The target is acetate--CoA ligase (ADP-forming) from Methanosarcinaceae.

Target sequence: MIMKPLDLISPELGVNREAAAEILRAAREAERRTLGLESFDILKAYGIPAVQTAFAKTEEEAFRAAEEIGYPLVMKVVSPQISHKSDVGGIRLSLKHGDEVRVAYREMMENIPEKKPDAVLEGVQLQQMLSGGKEAIIGMVRDPTFGPMLMFGLGGVYVEILKDVQFAIAPVGEEEARGMVTGIKTYPLLAGARGEKPLDITSLVDAILRVSKLVCDFPEIEEFEINPMMVLEEGKGAFAVDMRLTLKKN

Starting minibinder sequence: DDDDSSLTEETYLEILDGRLKDRPGYMSLEDMFKELFDEFAEAVPDDQTKETLREFIEERSRRQR

A model of the two together, with the target as the first chain:
Amino acid sequence: MIMKPLDLISPELGVNREAAAEILRAAREAERRTLGLESFDILKAYGIPAVQTAFAKTEEEAFRAAEEIGYPLVMKVVSPQISHKSDVGGIRLSLKHGDEVRVAYREMMENIPEKKPDAVLEGVQLQQMLSGGKEAIIGMVRDPTFGPMLMFGLGGVYVEILKDVQFAIAPVGEEEARGMVTGIKTYPLLAGARGEKPLDITSLVDAILRVSKLVCDFPEIEEFEINPMMVLEEGKGAFAVDMRLTLKKN
Amino acid sequence: DDDDSSLTEETYLEILDGRLKDRPGYMSLEDMFKELFDEFAEAVPDDQTKETLREFIEERSRRQR
């Protein structure tokens, strides 16, 4: 049974295909293979939940964005020349109110140039800070023969050591997406088998469906990874905290 | 020794600083696909899907030569 979407652009899942297309087109025109902050706007266009984030070029913009996102927050500096932001004081965690946001902004803009005088500081990114949940990974690698190959697993030791993952060829429907989630060996950790509350499996399944549609709609996406997708208690959602999107070479 | 389901500040910094790839045992998506897809394909109960995946894996192996 197929739900009829109400979105003018993307009927079944309520996606904004044109918004995502504009972002991808701009990146290709700029000859950028890996997307930066605009990657979260692609998730938003496809209804894939992510921590609320905003970019700010000034202290006042940072304050207003923080008030809109709510607390606690993360702030991180945005600069193409800085790879490991924590080494230069470019990440601040647990900002609890607007005064801390203003101080963090000022300190970053004053102190980072002393450590990296050749860096261009474009501004800061503010991000909703989550607590709790389990790490999951949703990924895609495009194969020249089979097209988009999806992957799902729990993060940390479960993927890295136990290699506990499920694969599927996109596009996937709800049954196949659900099978990816329930099919991992560590599924009891999601289901709450040790007296814990179940996690939000429905939100994970929906995220996989939406990732499947995204990568099928845009063949130019070569790799896509949400790592981590933090899955919270049942009814509280699953949210992308970090992601990577890589375009095909020209 | 830590609960891998909880976000600590150290883990949060690791994520935000793009250092997950520095974890011991980290495996890229491409490596996971290459290393683990054979095992997934063997576990698939549907014979038609299994055949398709086997052909895909064999084609991928030839390309890496």

All structures and outcomes here are computed predictions, and none has been tested by experiment.

The first candidate makes the change Y12F in helix 1 of the starting binder, and it is a poorer predicted binder. Y12 rests against target M129 and hydrogen bonds to the backbone of target L130. Phenylalanine keeps the ring but lacks the hydroxyl, and the candidate has no reliable pose, which suggests that this bond helps position the helix. The starting design remains the template, the best design so far and the one on which changes are made.

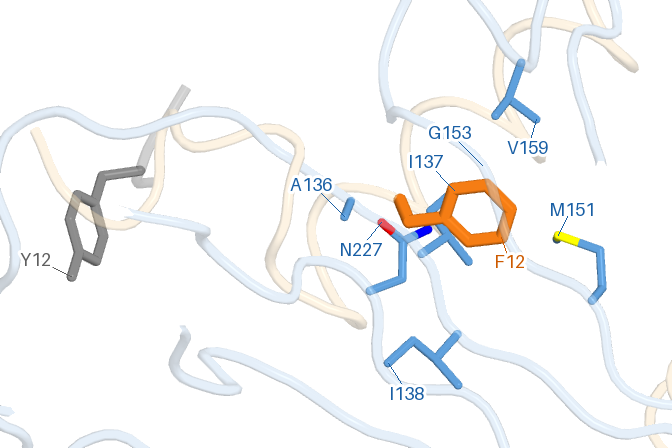
Y12F overlaid on the template's pose, with the old side chain gray, the new one orange, and target residues including I137, M151 and N227 blue. Dashes in these pictures mark polar contacts in a single prediction; the text goes by what most predictions agree on, which may be fewer bonds.

Y26E, in the loop between the binder's first two helices, comes out behind in the prediction and is dropped. Y26 only grazes target E160, and with glutamate there the binder cannot be placed with confidence. Repulsion between the two acidic side chains is a plausible cause.

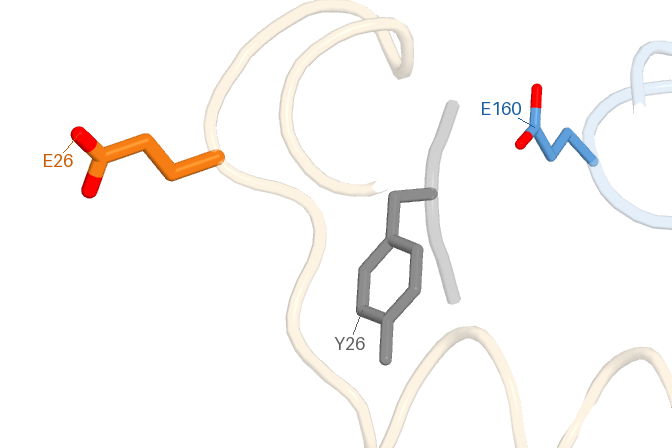
Y26E overlaid on the template's pose, beside target E160.

Combining Y12A in helix 1 with F56W in helix 3 is predicted to diminish binding, so neither is kept. Alanine removes the ring and hydroxyl that meet target M129 and L130, while tryptophan adds bulk where F56 lies against target D143, F146 and M149. The resulting pose is uncertain, and either change could be responsible.

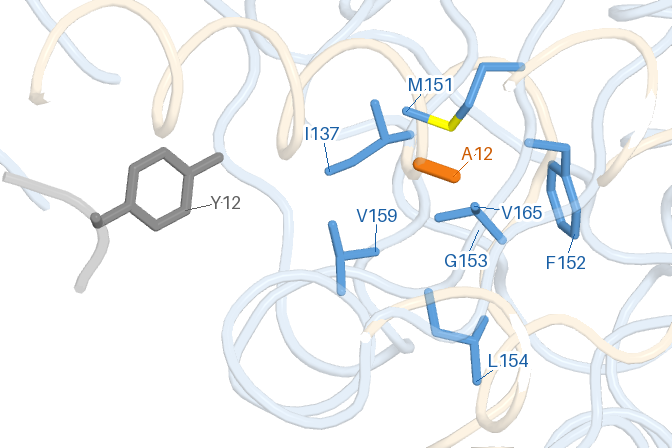
Y12A overlaid on the template's pose, with target residues including I137, M151 and V159.

With the loop changes S5G and D47N, the modelled interface improves. S5 only brushes target G132, G133 and K134, whereas G5 forms a backbone-to-backbone hydrogen bond with target E135. The binder shifts, and its L7 gains a similar bond with target G133. Binder D17 also moves away from the like charge of target D87, although binder F40 loses contact with target F167. Glycine's flexibility may let the backbones pair, and position 47 has no lasting target contact before or after, but neither change is tested alone. Both enter the template.

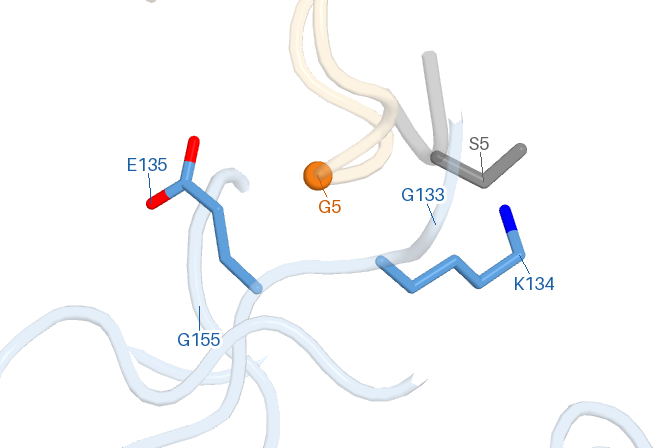
S5G with target G133, K134, E135 and G155.

R23K, in the loop after helix 1, is predicted to destabilize the complex. R23 forms salt bridges with target E135 and E160, and the lysine candidate has no dependable pose. Since the charge is unchanged, arginine's broad guanidinium group may be what allows it to span both carboxylates. R23 stays.

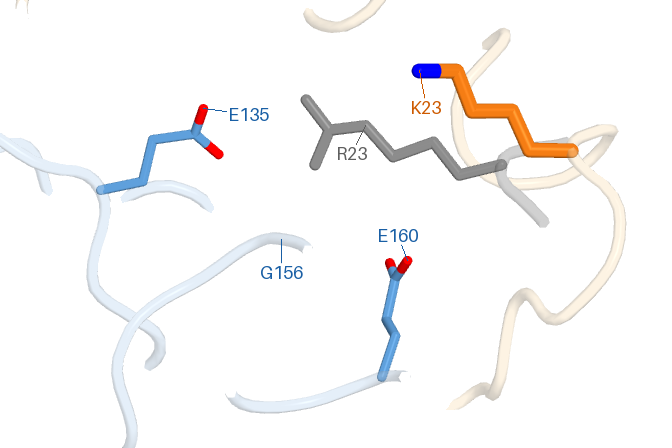
R23K with target E135, G156 and E160.

The candidate with F33G in helix 2 is a far poorer predicted binder and is set aside. F33 sits against the hydrophobic target residues M149 and F167, and no clear binding mode emerges with glycine. Removing the side chain probably leaves this patch unfilled and may also loosen the helix.

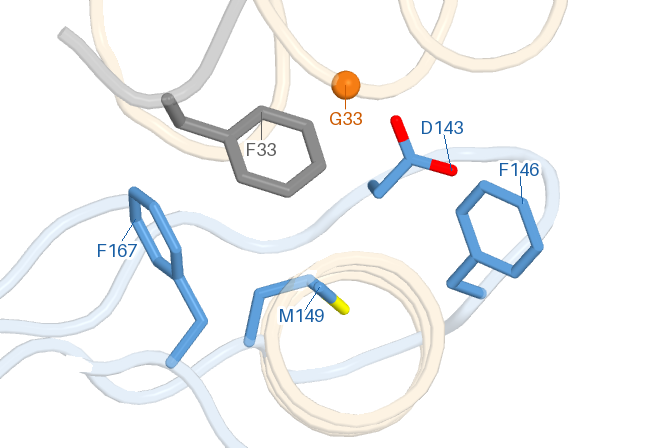
F33G overlaid on the template's pose, with target D143, F146, M149 and F167.

When F33Y and F37Y are made together in helix 2, the modelled interface deteriorates sharply. Both phenylalanines touch target M149, with F33 also reaching target F167 and F37 reaching target F146. The candidate's placement is unresolved, perhaps because hydroxyls are costly to bury on this nonpolar surface. The template is unchanged.

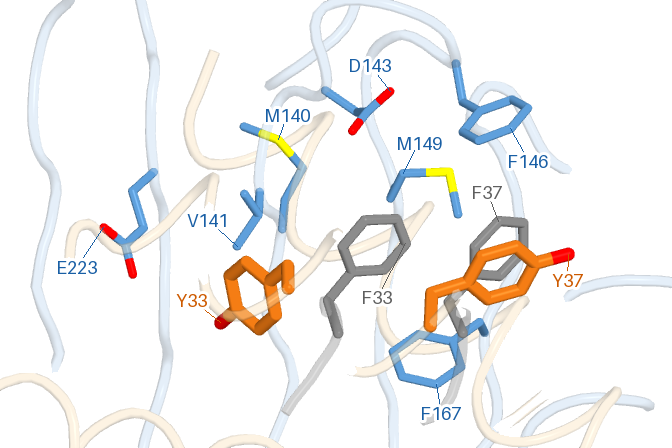
F33Y and F37Y overlaid on the template's pose, with target residues including V141, F146, M149 and F167.

T11Y in helix 1 comes out behind in the prediction. T11 hardly reaches target E135, while tyrosine lies against it and forms a hydrogen bond. The binder shifts, gaining a hydrogen bond from its E9 to target S94, and its L13 trades target L93 for S86. Binder L7, however, loses its contact with target G132 and its backbone bond to G133. These losses may outweigh the gains, and T11 is retained.

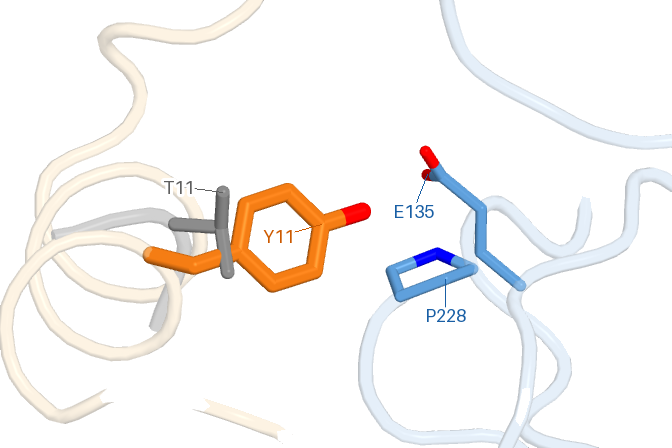
T11Y with target E135 and P228.

On its own, F33Y is predicted to diminish binding greatly, and it is not adopted. The template's contacts with target M149 and F167 give way to an uncertain pose. A hydroxyl at position 33 is thus enough to cause a large loss without F37Y, possibly through its polarity or its extra length.

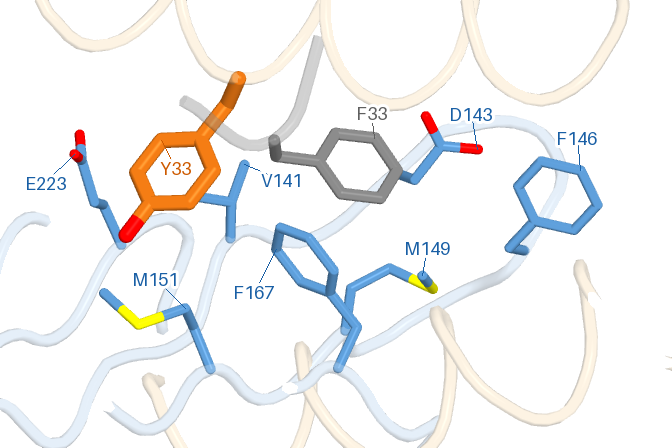
F33Y overlaid on the template's pose, with target residues including V141, M149, M151 and F167.

Pairing F33I with R63E in helix 3 gives a much poorer predicted binder, and both are discarded. Isoleucine puts a branched chain in place of the ring that meets target M149 and F167, while R63E reverses a charge that has no persistent target contact. Without a reliable pose or either single change, the loss cannot be assigned to one of them.

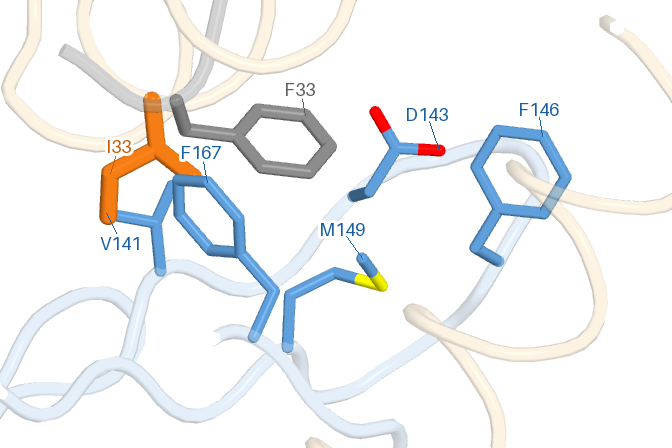
F33I overlaid on the template's pose, with target residues including V141, M149 and F167.

D17E in helix 1 and P24A in the following loop are together predicted to destabilize the complex severely. D17 nestles against target H84, K85, S86 and I91, hydrogen bonding to the backbone of K85 and S86 and to the S86 side chain. P24 only skims target E160. Glutamate may be too long for those bonds, or alanine may relax the loop, but the pose is too uncertain to say. Neither is carried forward.

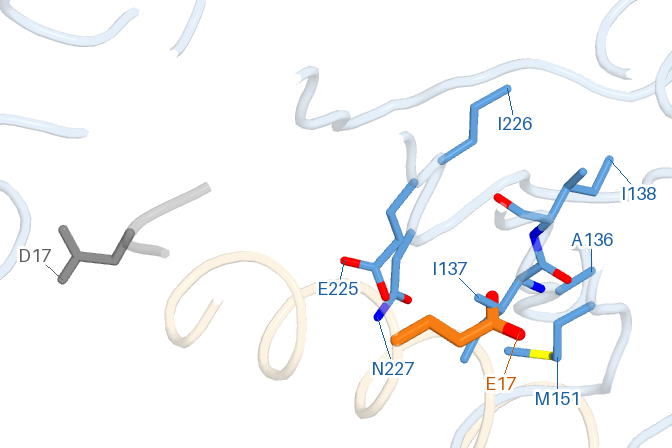
D17E overlaid on the template's pose, with target residues including I137, M151, E225 and N227.

F33V comes out far ahead in the prediction. Where phenylalanine meets target M149 and F167, valine meets target V141 and M151, and the binder repositions. Binder E35 gains a salt bridge with target K163, and binder E30 and F37 settle against target E223 and D143 respectively, while binder I57 leaves target I169. A compact hydrophobic side chain may let helix 2 seat better while still supplying packing that glycine cannot. The isoleucine candidate could have suffered from its extra carbon or from R63E. V33 joins the template.

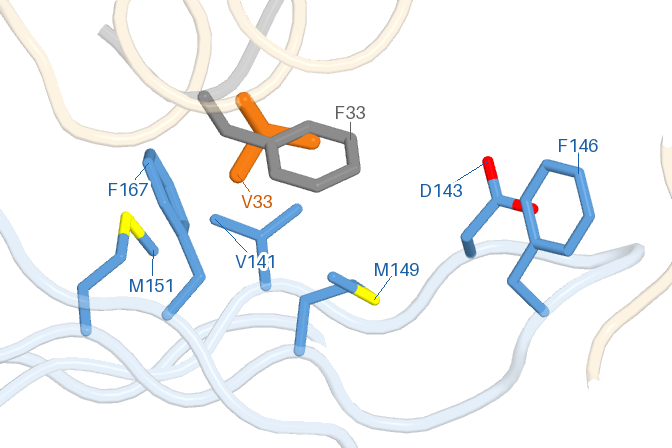
F33V with target V141, D143, F146, M149, M151 and F167.

At the neighbouring position, M32H is predicted to boost binding. Histidine keeps methionine's contact with target M151 and exchanges target V159 for F167, which binder V33 now touches too. The imidazole ring may suit this aromatic neighbour better than a flexible chain does. The gain comes despite binder D3 approaching the like charge of target E160, and the candidate becomes the template.

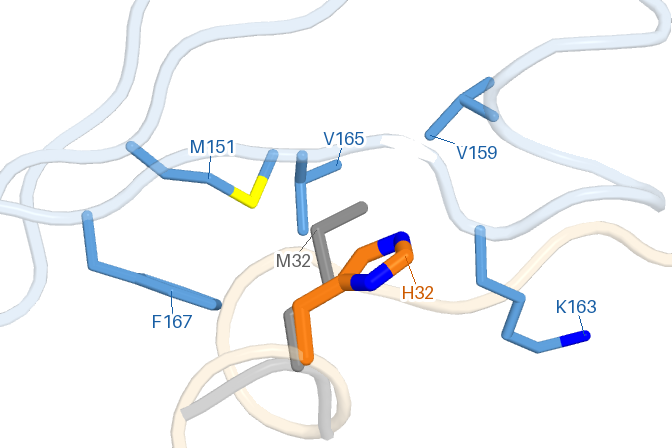
M32H with target M151, V159, K163, V165 and F167.

With E9S in helix 1 and R23G in the loop, the modelled interface deteriorates greatly. Serine shortens a side chain that leans on target L93, and glycine removes the salt bridges to target E135 and E160. No trustworthy pose remains. Losing arginine is a likely cause given R23K, though E9S may contribute, and the template stays as it is.

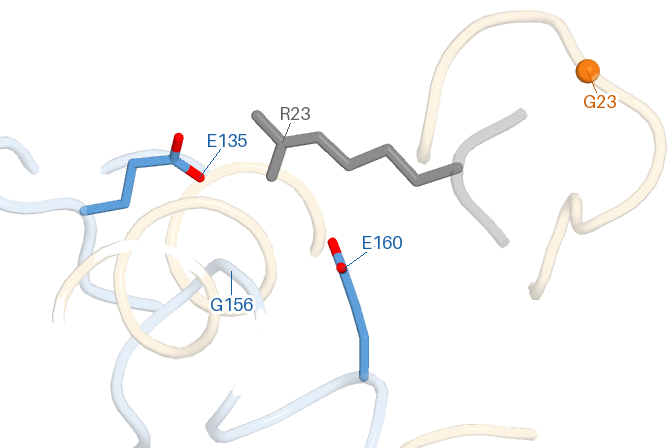
R23G overlaid on the template's pose, with target E135, G156 and E160.

L53V in helix 3 leaves predicted binding about the same. Leucine touches target F146, M149 and I169, while valine reaches only F146. Binder H32 also loses target F167, but binder L36 and I57 pick up target M149, which may compensate. The template keeps L53.

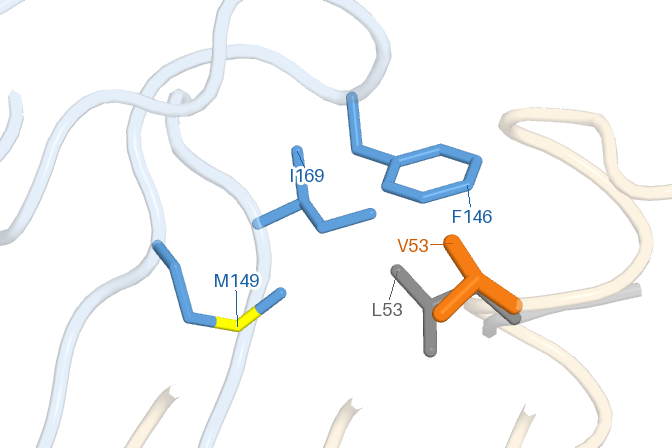
L53V with target F146, M149 and I169.

A candidate carrying R23H in the loop and E30K in helix 2 is a poorer predicted binder and is not kept. K30 replaces a like-charge pairing near target E223 with salt bridges to target E222 and E223, and it touches target V141. H23, however, rests on target I161 and loses arginine's salt bridges. Among other rearrangements, binder L16 loses its backbone hydrogen bond to target K76, while binder D17 gains one to target H84. The cost at position 23 may mask a benefit at position 30, but the two are not separated.

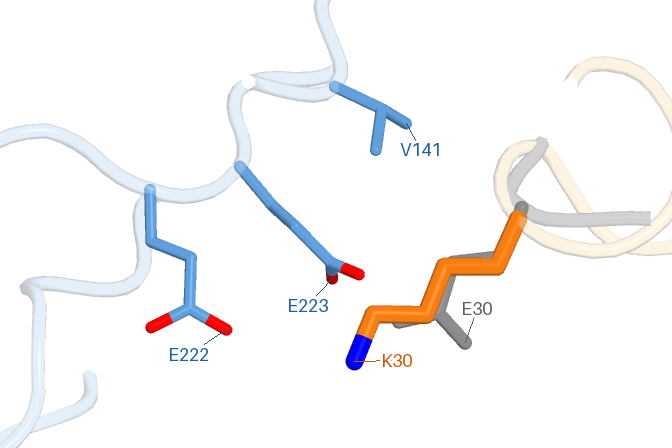
E30K with target V141, E222 and E223.

The best design overall carries S5G, M32H, F33V and D47N. It is a far better predicted binder than the start, and its interface is modelled with confidence.

Final sequence: DDDDGSLTEETYLEILDGRLKDRPGYMSLEDHVKELFDEFAEAVPDNQTKETLREFIEERSRRQR

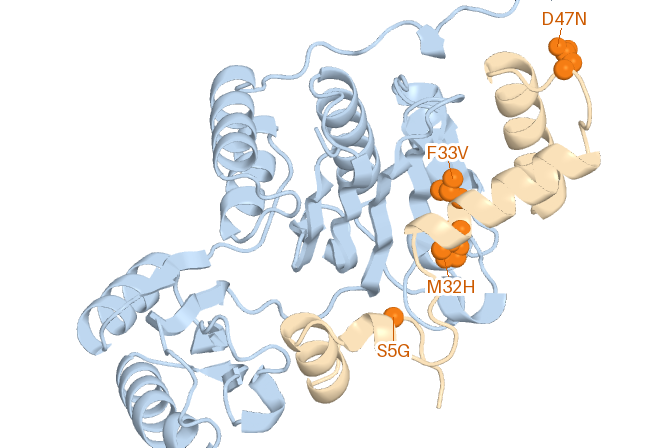
The whole final complex, with the target pale blue, the binder pale orange, and side chains that differ from the start as orange spheres.

Against this target, the predictions favor a binder whose helix 2 fits the hydrophobic surface of target V141, F146, M149, M151 and F167. Binder L29, H32, V33, L36, F37 and F40 cover it, supported by L53 and I57 from helix 3. Position 33 does best with small, nonpolar valine, position 32 prefers histidine to methionine, and position 53 accepts leucine or valine.

Elsewhere, the predictions favor precise polar anchors: tyrosine at binder position 12 for the backbone of target L130, and arginine at 23 for target E135 and E160. Aspartate at 17 for target K85 and S86, and glycine at 5 for backbone pairing with target E135, also appear favorable, though that evidence comes from paired changes. The choices to avoid in the binder are glycine or tyrosine at 33, tyrosine at 11, glutamate at 26, and even conservative replacements of Y12 or R23.